Client: Which surface does my antibody Fv cover on its target, PTS sugar transporter subunit IIB from Bacillota?

The target sequence is: MKKIVLLCNQGLSTSVLVKNMREVVERNNLDYLVNAYSVDSAPTTAVDADVILLGPQIRYKQKEIQDLFPEKPVGIIDMAVYGMFDGKKVVIQARELMGV

The starting Fv is: VH: DVQLQESGPSLVKPSQTLSLTCSVTGDSITNGLWSWIRKFPGNRLEYMGYVFPNGNAEYNPSLKSRISITRDTSKNQYYLDLNSVTTEDTATYYCANFDLEYWGQGTLVTVSA VL: DIVLTQSPATLSVTPGNSVSLSCRASQSVNNLLHWYQQKSHESPRLLIKYANQLASGIPSRFSGSGSGTDFTLSINSVETEDFGMYFCQQDFELIITFGGGTKLEIK

Co-folded model of the target and the binder:
């Protein structure tokens, strides 16, 4: 079980993206758990993450999150991918960062 | 401007391995994911698989036992190997980026005794 | 697998008239449906991304609509350069599939 954690500064748009990512994970029988949290909760909610993905609106937080979790891969979701709720591209990005 | 070009044999005998090269110019192949697609007689398109920047690949399940996609970053090339071919593998083979926005010109490979 | 069914298989049209091409998915693909044009002896060309976004360099006479399972490509005032094959492609699964295509030909 690999844990994919999205960090963001708002819920509604990210909820749609997470739903779409979970559909990709289920359809392709991937052993992933996908959750999204407020970026402010990262010290507690991202502790067990195998990969951390930041929403594009909080790209300025990348160094802060990486410093908090030096051993974890951290990436930023592309603005166009986020805006189109492209769950497949975000799952592919997570897989690349995790080294699959 | 990204350009892709397929190269390899146009005729392969049954039971042999079909091997193709895609040469990429205008970008490094480490900057994205790269695909192989084929088009059969009768205009049916089949996505074959893609390779990650780290060299790992994912394949169409219908081909998984026969296909290998690899890359050589020093040559800026990636490759298709399809083992144990039959006449059903006769198709035009395309290389393309992951988003399928940039395509090579395609190369026809005929599998015939 | 997600099966994409395109209709009609062949569409004959006089240049200047408008047409619509259908793509139906066997399961929802949300908005992850793309359209391609392929002319004889050419590579496929991306026309529409995410069901309704015009790709770079594509004339505005092309448009797309739909979501979920039912999708339409529209060509307003067909030009002679538009004749050829049109394919839809789902981008919902890790390994994508294409529709069987619609041939657009001169009437």

Consultant: It covers a largely helical, charged patch comprising E23 to L30 and M84 to V100. Every structure and binding outcome here is a computed prediction, with no assay behind it. Target residues have no prefix, while H: and L: mark the binder's heavy and light chains, each numbered sequentially. The baseline is the best design so far.

Client: I begin with N to R at position H:56, F to L at L:92 and E to L at L:93. H:N56 hydrogen-bonds to the V100 backbone, L:F92 lies against E23, and L:E93 pairs with R27 and bonds through its backbone to K88. Does this design retain less predicted affinity?

Consultant: Yes, far less is predicted. No reliable bound structure emerges, so I cannot single out a cause.

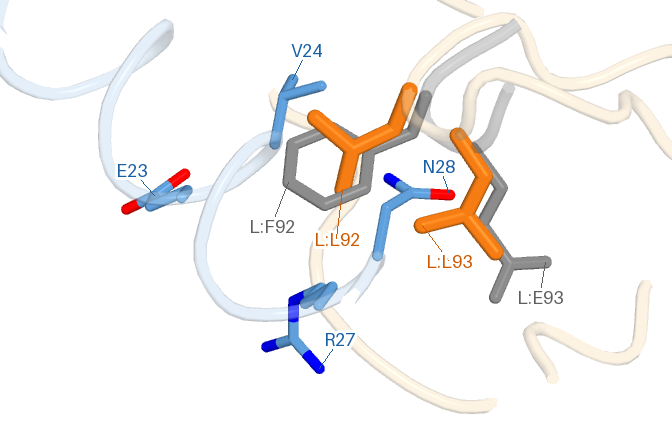
The substitutions at L:92 and L:93 near E23, V24, R27 and N28, with old side chains gray, new ones orange and target residues blue. Each close-up shows one of several predicted models, with close polar atoms joined by dashes; the text goes by what most predictions agree on, which may be fewer bonds.

Client: H:E58, in CDR-H2, forms a salt bridge with R95. Any penalty from E to Y at position H:58?

Consultant: Yes, a large predicted penalty, with the binding mode left uncertain. Tyrosine cannot balance the charge of R95, which suggests that this bridge matters.

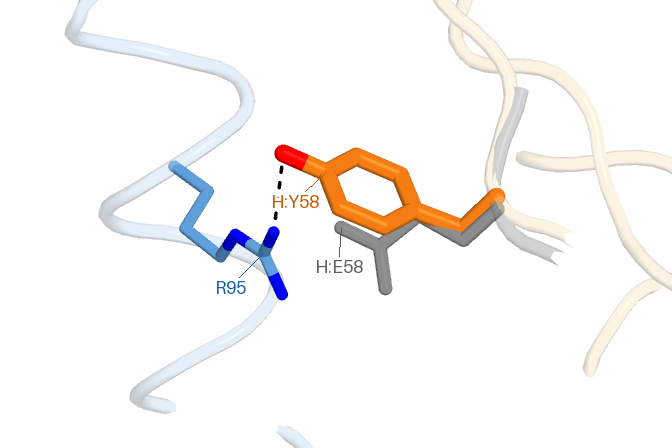
E to Y at position H:58, with target R95.

Client: Is binding lost with just F to L at position L:92, the CDR-L3 residue against E23?

Consultant: No, predicted binding is about the same. The leucine meets V24 instead, and H:F98 gains contact with K88. The ring seems dispensable, but the baseline stays.

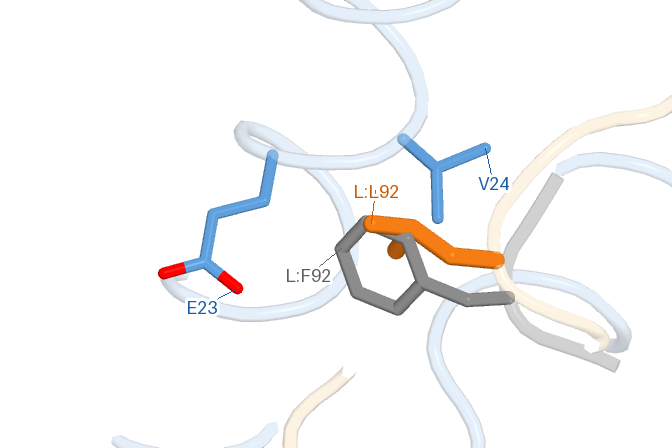
F to L at position L:92, with target E23 and V24.

Client: Suppose I combine that substitution with E to L at position L:93, which pairs with R27, and L to I at H:33, which grazes I92 and E96. Is weaker binding predicted?

Consultant: No, better binding is predicted, and all three enter the baseline. Both leucines lie against R27, and the L:L92 backbone bonds to N28. L:L93 keeps the backbone bond to K88, where L:D91 adds packing and a backbone bond, while H:I33 remains peripheral. Covering the hydrocarbon stem of R27 may offset the lost salt bridge, though no single substitution can take the credit. These leucines also appear in the first design, casting suspicion on its H:R56.

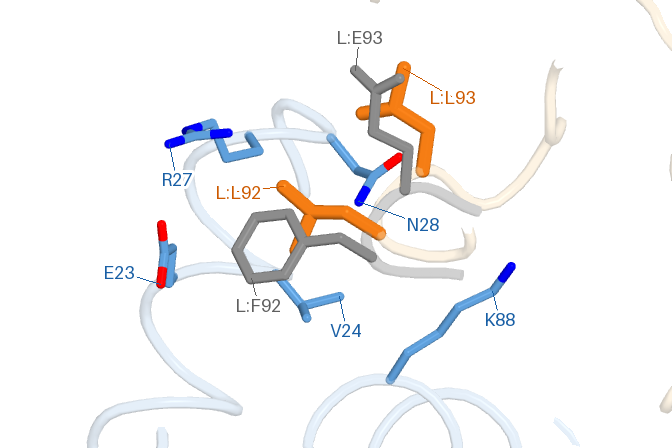
The leucine substitutions at L:92 and L:93, with target E23, V24, R27, N28 and K88.

Client: H:P53, in CDR-H2, rests against E96. Can you tell me whether P to R at position H:53 improves or worsens binding?

Consultant: It greatly improves predicted binding and joins the baseline. Arginine keeps the packing and adds a salt bridge and a backbone hydrogen bond to E96. H:N54 also bonds to the E96 backbone, although L:D91 stops packing against K88. The likely benefit is a positive partner for the acid, perhaps helped by the backbone NH that proline lacks.

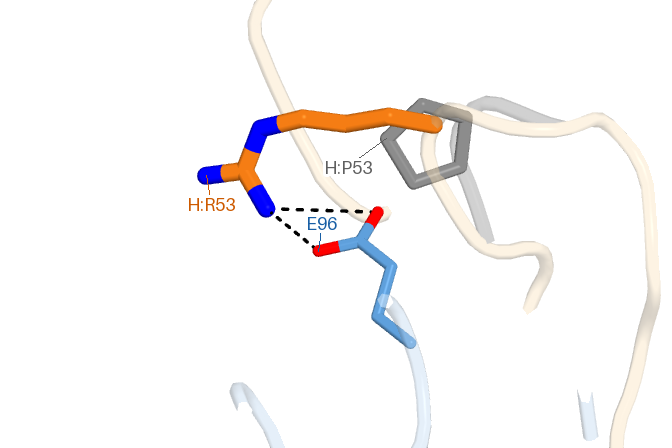
P to R at position H:53, with target E96.

Client: Next are N to D at position H:54, Y to H at L:50 and L to I at L:92. H:N54 bonds to E96, L:Y50 touches M84 and bonds to D86, and L:L92 contacts R27 and N28. Would this outcompete the baseline?

Consultant: No, it is predicted to lose badly, and it has no dependable placement on the target. An aspartate beside E96 could be repelled, but the three effects are inseparable.

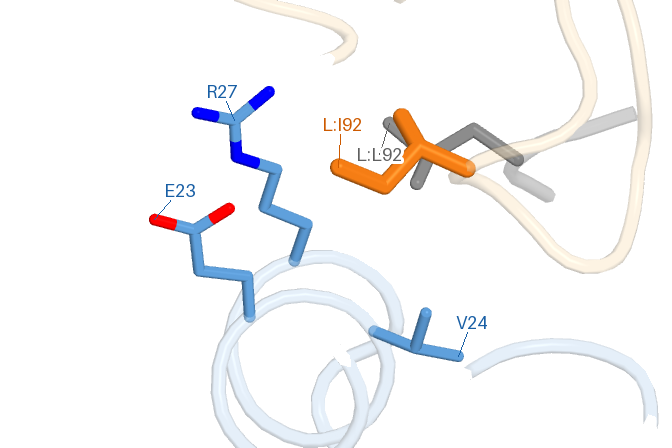
L to I at position L:92, with target E23, V24 and R27.

Client: Consider L to D at position L:92, L to S at L:93 and L to M at L:94. The first two cover R27, while L:L94 bonds to N28 and nestles among L30, I92 and R95. Does this retain less computed affinity?

Consultant: Yes, less is predicted. L:D92 forms a salt bridge with R27, but the leucine packing there disappears, as does a hydrogen bond from L:Q27. L:M94 loses L30, and both backbone bonds to N28 go. One charge pair apparently cannot repay those losses.

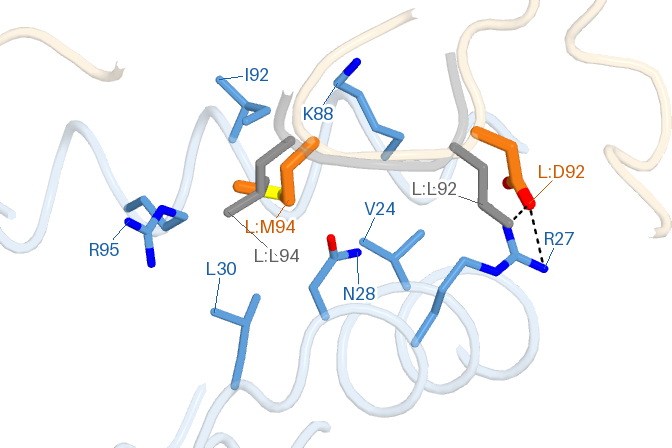
L to D at position L:92 and L to M at L:94, with target V24, R27, N28, L30, K88, I92 and R95.

Client: H:N56 touches V100, H:F98 lies against I92, and the L:S28 backbone bonds to R27. Any penalty from N to S at position H:56, F to P at H:98 and S to D at L:28?

Consultant: Yes, a heavy one is predicted. Serine hardly reaches V100, proline makes no lasting contact, and H:N54 loses its bond to E96. L:D28 keeps its backbone bond, so I suspect the heavy-chain substitutions, despite new packing from H:I33 and H:F52.

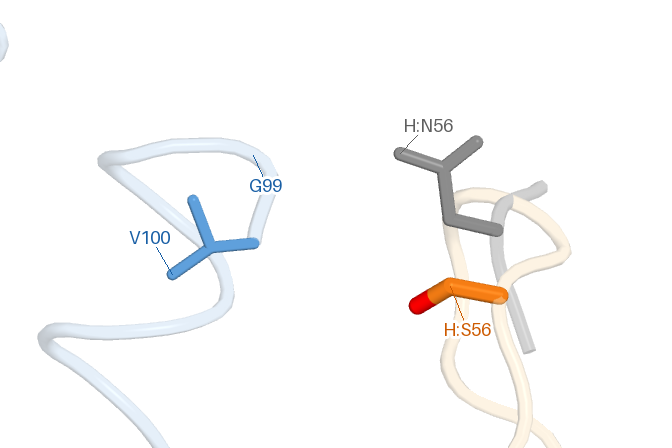
N to S at position H:56, with target G99 and V100.

Client: Again H:N56 meets V100, H:F98 meets I92 and L:L92 covers R27. Is binding lost with N to D at position H:56, F to Y at H:98 and L to R at L:92?

Consultant: Yes, predicted binding declines sharply, leaving no trustworthy complex. Arginine beside R27 and aspartate near the acidic chain end could each be repelled, but neither is tested alone.

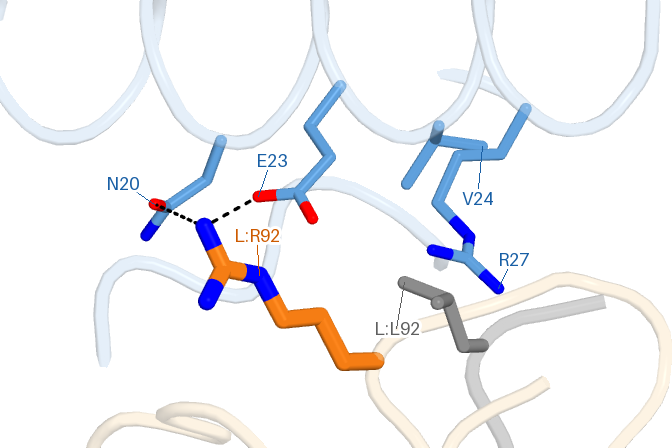
L to R at position L:92, with target N20, E23, V24 and R27.

Client: H:F52 leans on E96. With F to A at position H:52, is weaker binding expected?

Consultant: No, better binding is expected, making this the baseline. Alanine still touches E96, H:N54 now packs there too, and H:F98 reaches K88. L:Y50 loses contact with D86, but L:D91 also escapes that like charge. Removing the ring may let the Fv settle more comfortably.

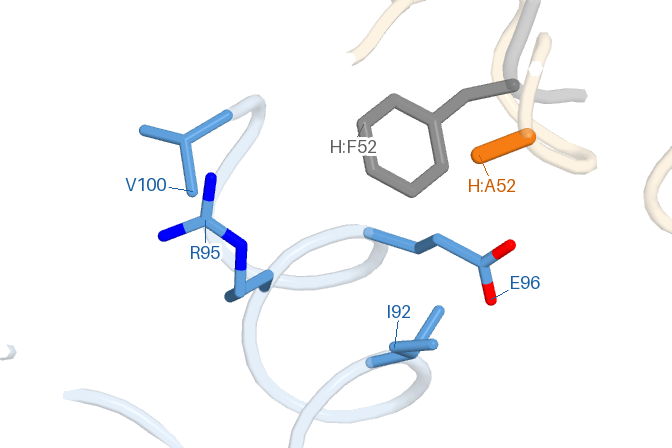
F to A at position H:52, with target I92, R95, E96 and V100.

Client: L:L92 covers R27 and bonds through its backbone to N28. Does L to S at position L:92 improve or worsen binding?

Consultant: It worsens predicted binding, so leucine stays. Serine hydrogen-bonds to R27, but the packing, the N28 bond and the L:Q27 bond to R27 all vanish. Nonpolar bulk seems more useful here than a small polar group.

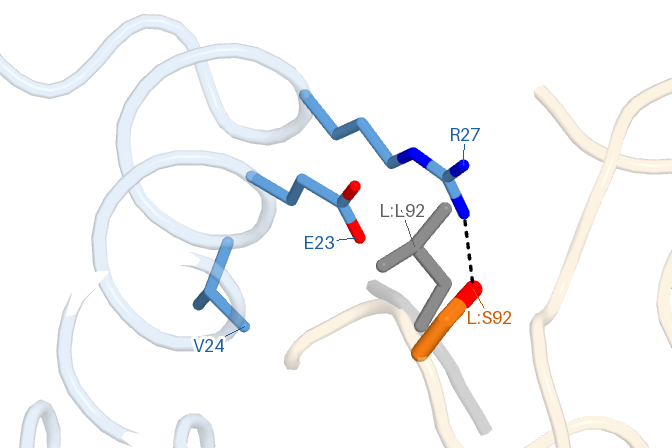
L to S at position L:92, with target E23, V24 and R27.

Client: L:L94 bonds to N28 and sits among K88, I92 and R95. Would a design with L to R at position L:94 outcompete the baseline?

Consultant: No, it is expected to lose by a wide margin. Arginine keeps the N28 contacts but gives up the other packing and brings positive charge close to R95. Repulsion and lost burial probably outweigh the hydrogen bonds gained by H:N56 and L:Y50.

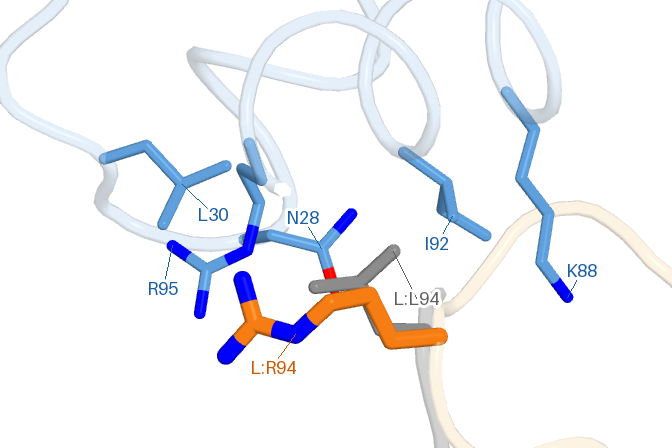
L to R at position L:94, with target N28, L30, K88, I92 and R95.

Client: H:F98, in CDR-H3, rests on K88 and I92. Does the design with F to W at position H:98 retain less modelled affinity?

Consultant: Yes, it is predicted to retain less. Tryptophan touches the same residues, and L:D91 even gains a backbone bond to K88, so the contacts do not explain the drop.

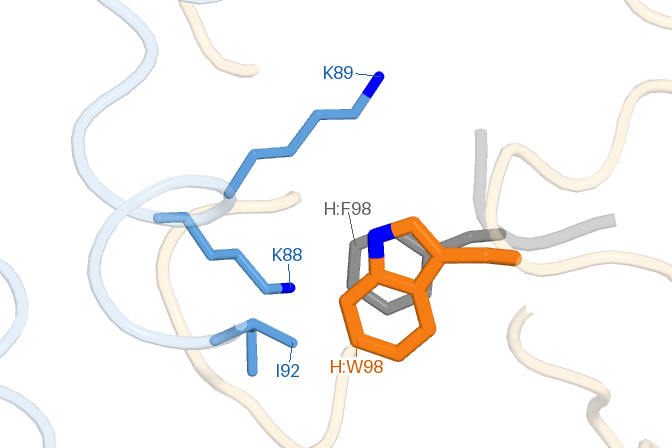
F to W at position H:98, with target K88, K89 and I92.

Client: L:Q53 brushes M84, L:D91 pairs with K88, and L:L94 sits against I92 and its neighbors. Any penalty from Q to D at position L:53, D to S at L:91 and L to R at L:94?

Consultant: Yes, a severe predicted penalty, with no convincing bound arrangement. L:R94 is unfavorable by itself and may suffice to explain it. Serine also cannot form the K88 salt bridge, though that cost is not isolated.

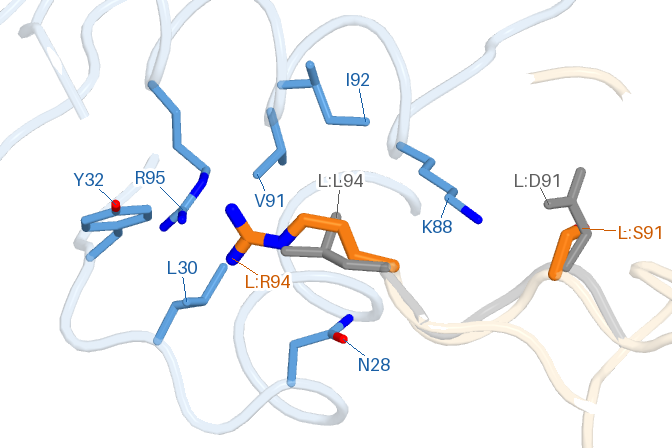
D to S at position L:91 and L to R at L:94, laid onto the earlier design's pose, with target N28, L30, Y32, K88, V91, I92 and R95.

Client: H:D99 pairs with K89, L:L93 covers R27, and L:L94 bonds to N28 beside I92. Is binding lost with D to Y at position H:99, L to D at L:93 and L to F at L:94?

Consultant: Yes, predicted binding falls steeply. L:D93 gains a salt bridge with R27, and L:F94 reaches further, to V24, L30 and V91. However, H:Y99 merely rests against K89, and the backbone bonds from L:94 to N28 and L:S28 to R27 disappear. The lost K89 bridge or crowding by the ring could be responsible.

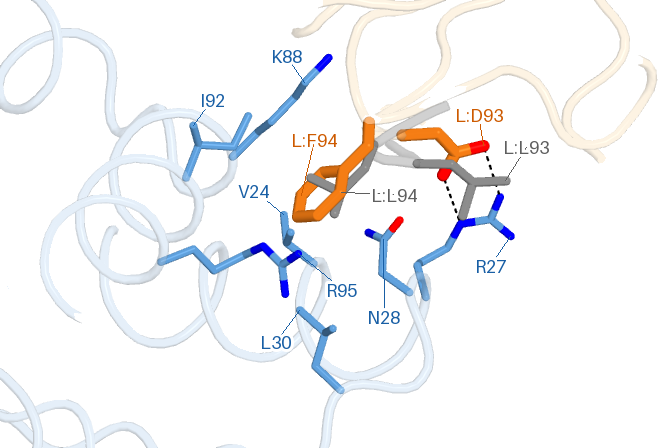
L to D at position L:93 and L to F at L:94, with target V24, R27, N28, L30, K88, I92 and R95.

Client: H:R53 engages E96 through packing, a backbone bond and a salt bridge. With R to L at position H:53, is weaker binding predicted?

Consultant: Yes, much weaker binding is predicted. Leucine preserves the packing and backbone bond and loses only the bridge, which points to charge as arginine's main contribution.

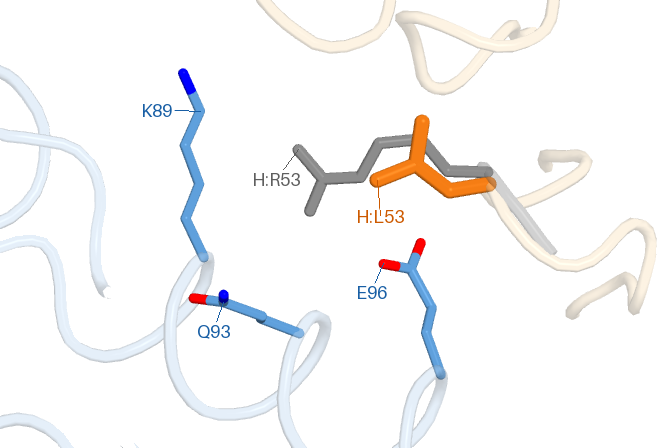
R to L at position H:53, with target K89, Q93 and E96.

Client: Which design is best overall?

Consultant: The one carrying H:I33, H:A52, H:R53, L:L92 and L:L93. Its interface is confidently modelled, and its predicted binding is far better than the start's.

Its sequence is: VH: DVQLQESGPSLVKPSQTLSLTCSVTGDSITNGIWSWIRKFPGNRLEYMGYVARNGNAEYNPSLKSRISITRDTSKNQYYLDLNSVTTEDTATYYCANFDLEYWGQGTLVTVSA VL: DIVLTQSPATLSVTPGNSVSLSCRASQSVNNLLHWYQQKSHESPRLLIKYANQLASGIPSRFSGSGSGTDFTLSINSVETEDFGMYFCQQDLLLIITFGGGTKLEIK

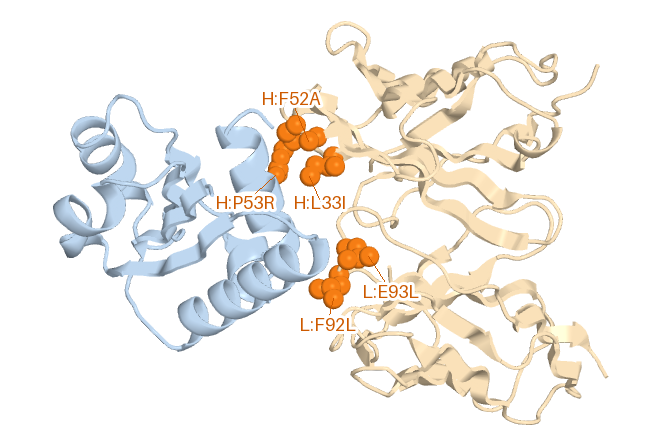
The whole final complex, with the target pale blue, the binder pale orange and side chains that differ from the start as orange spheres.

Client: What does this target want from a binder?

Consultant: The predictions favor a positive charge at H:53 for E96, a small neighbor at H:52 and an acid at H:58 for R95. They also support keeping L:D91 for K88, H:D99 for K89, and H:N54 and H:N56 for backbone bonds near the chain end, although those positions change only in combinations.

Elsewhere they favor moderate nonpolar bulk: leucines at L:92 and L:93 over R27, leucine at L:94 between N28 and I92, and phenylalanine at H:98 against K88 and I92. They argue against positive charge at L:94, tryptophan at H:98, and trading the leucine packing on R27 for small polar or acidic side chains.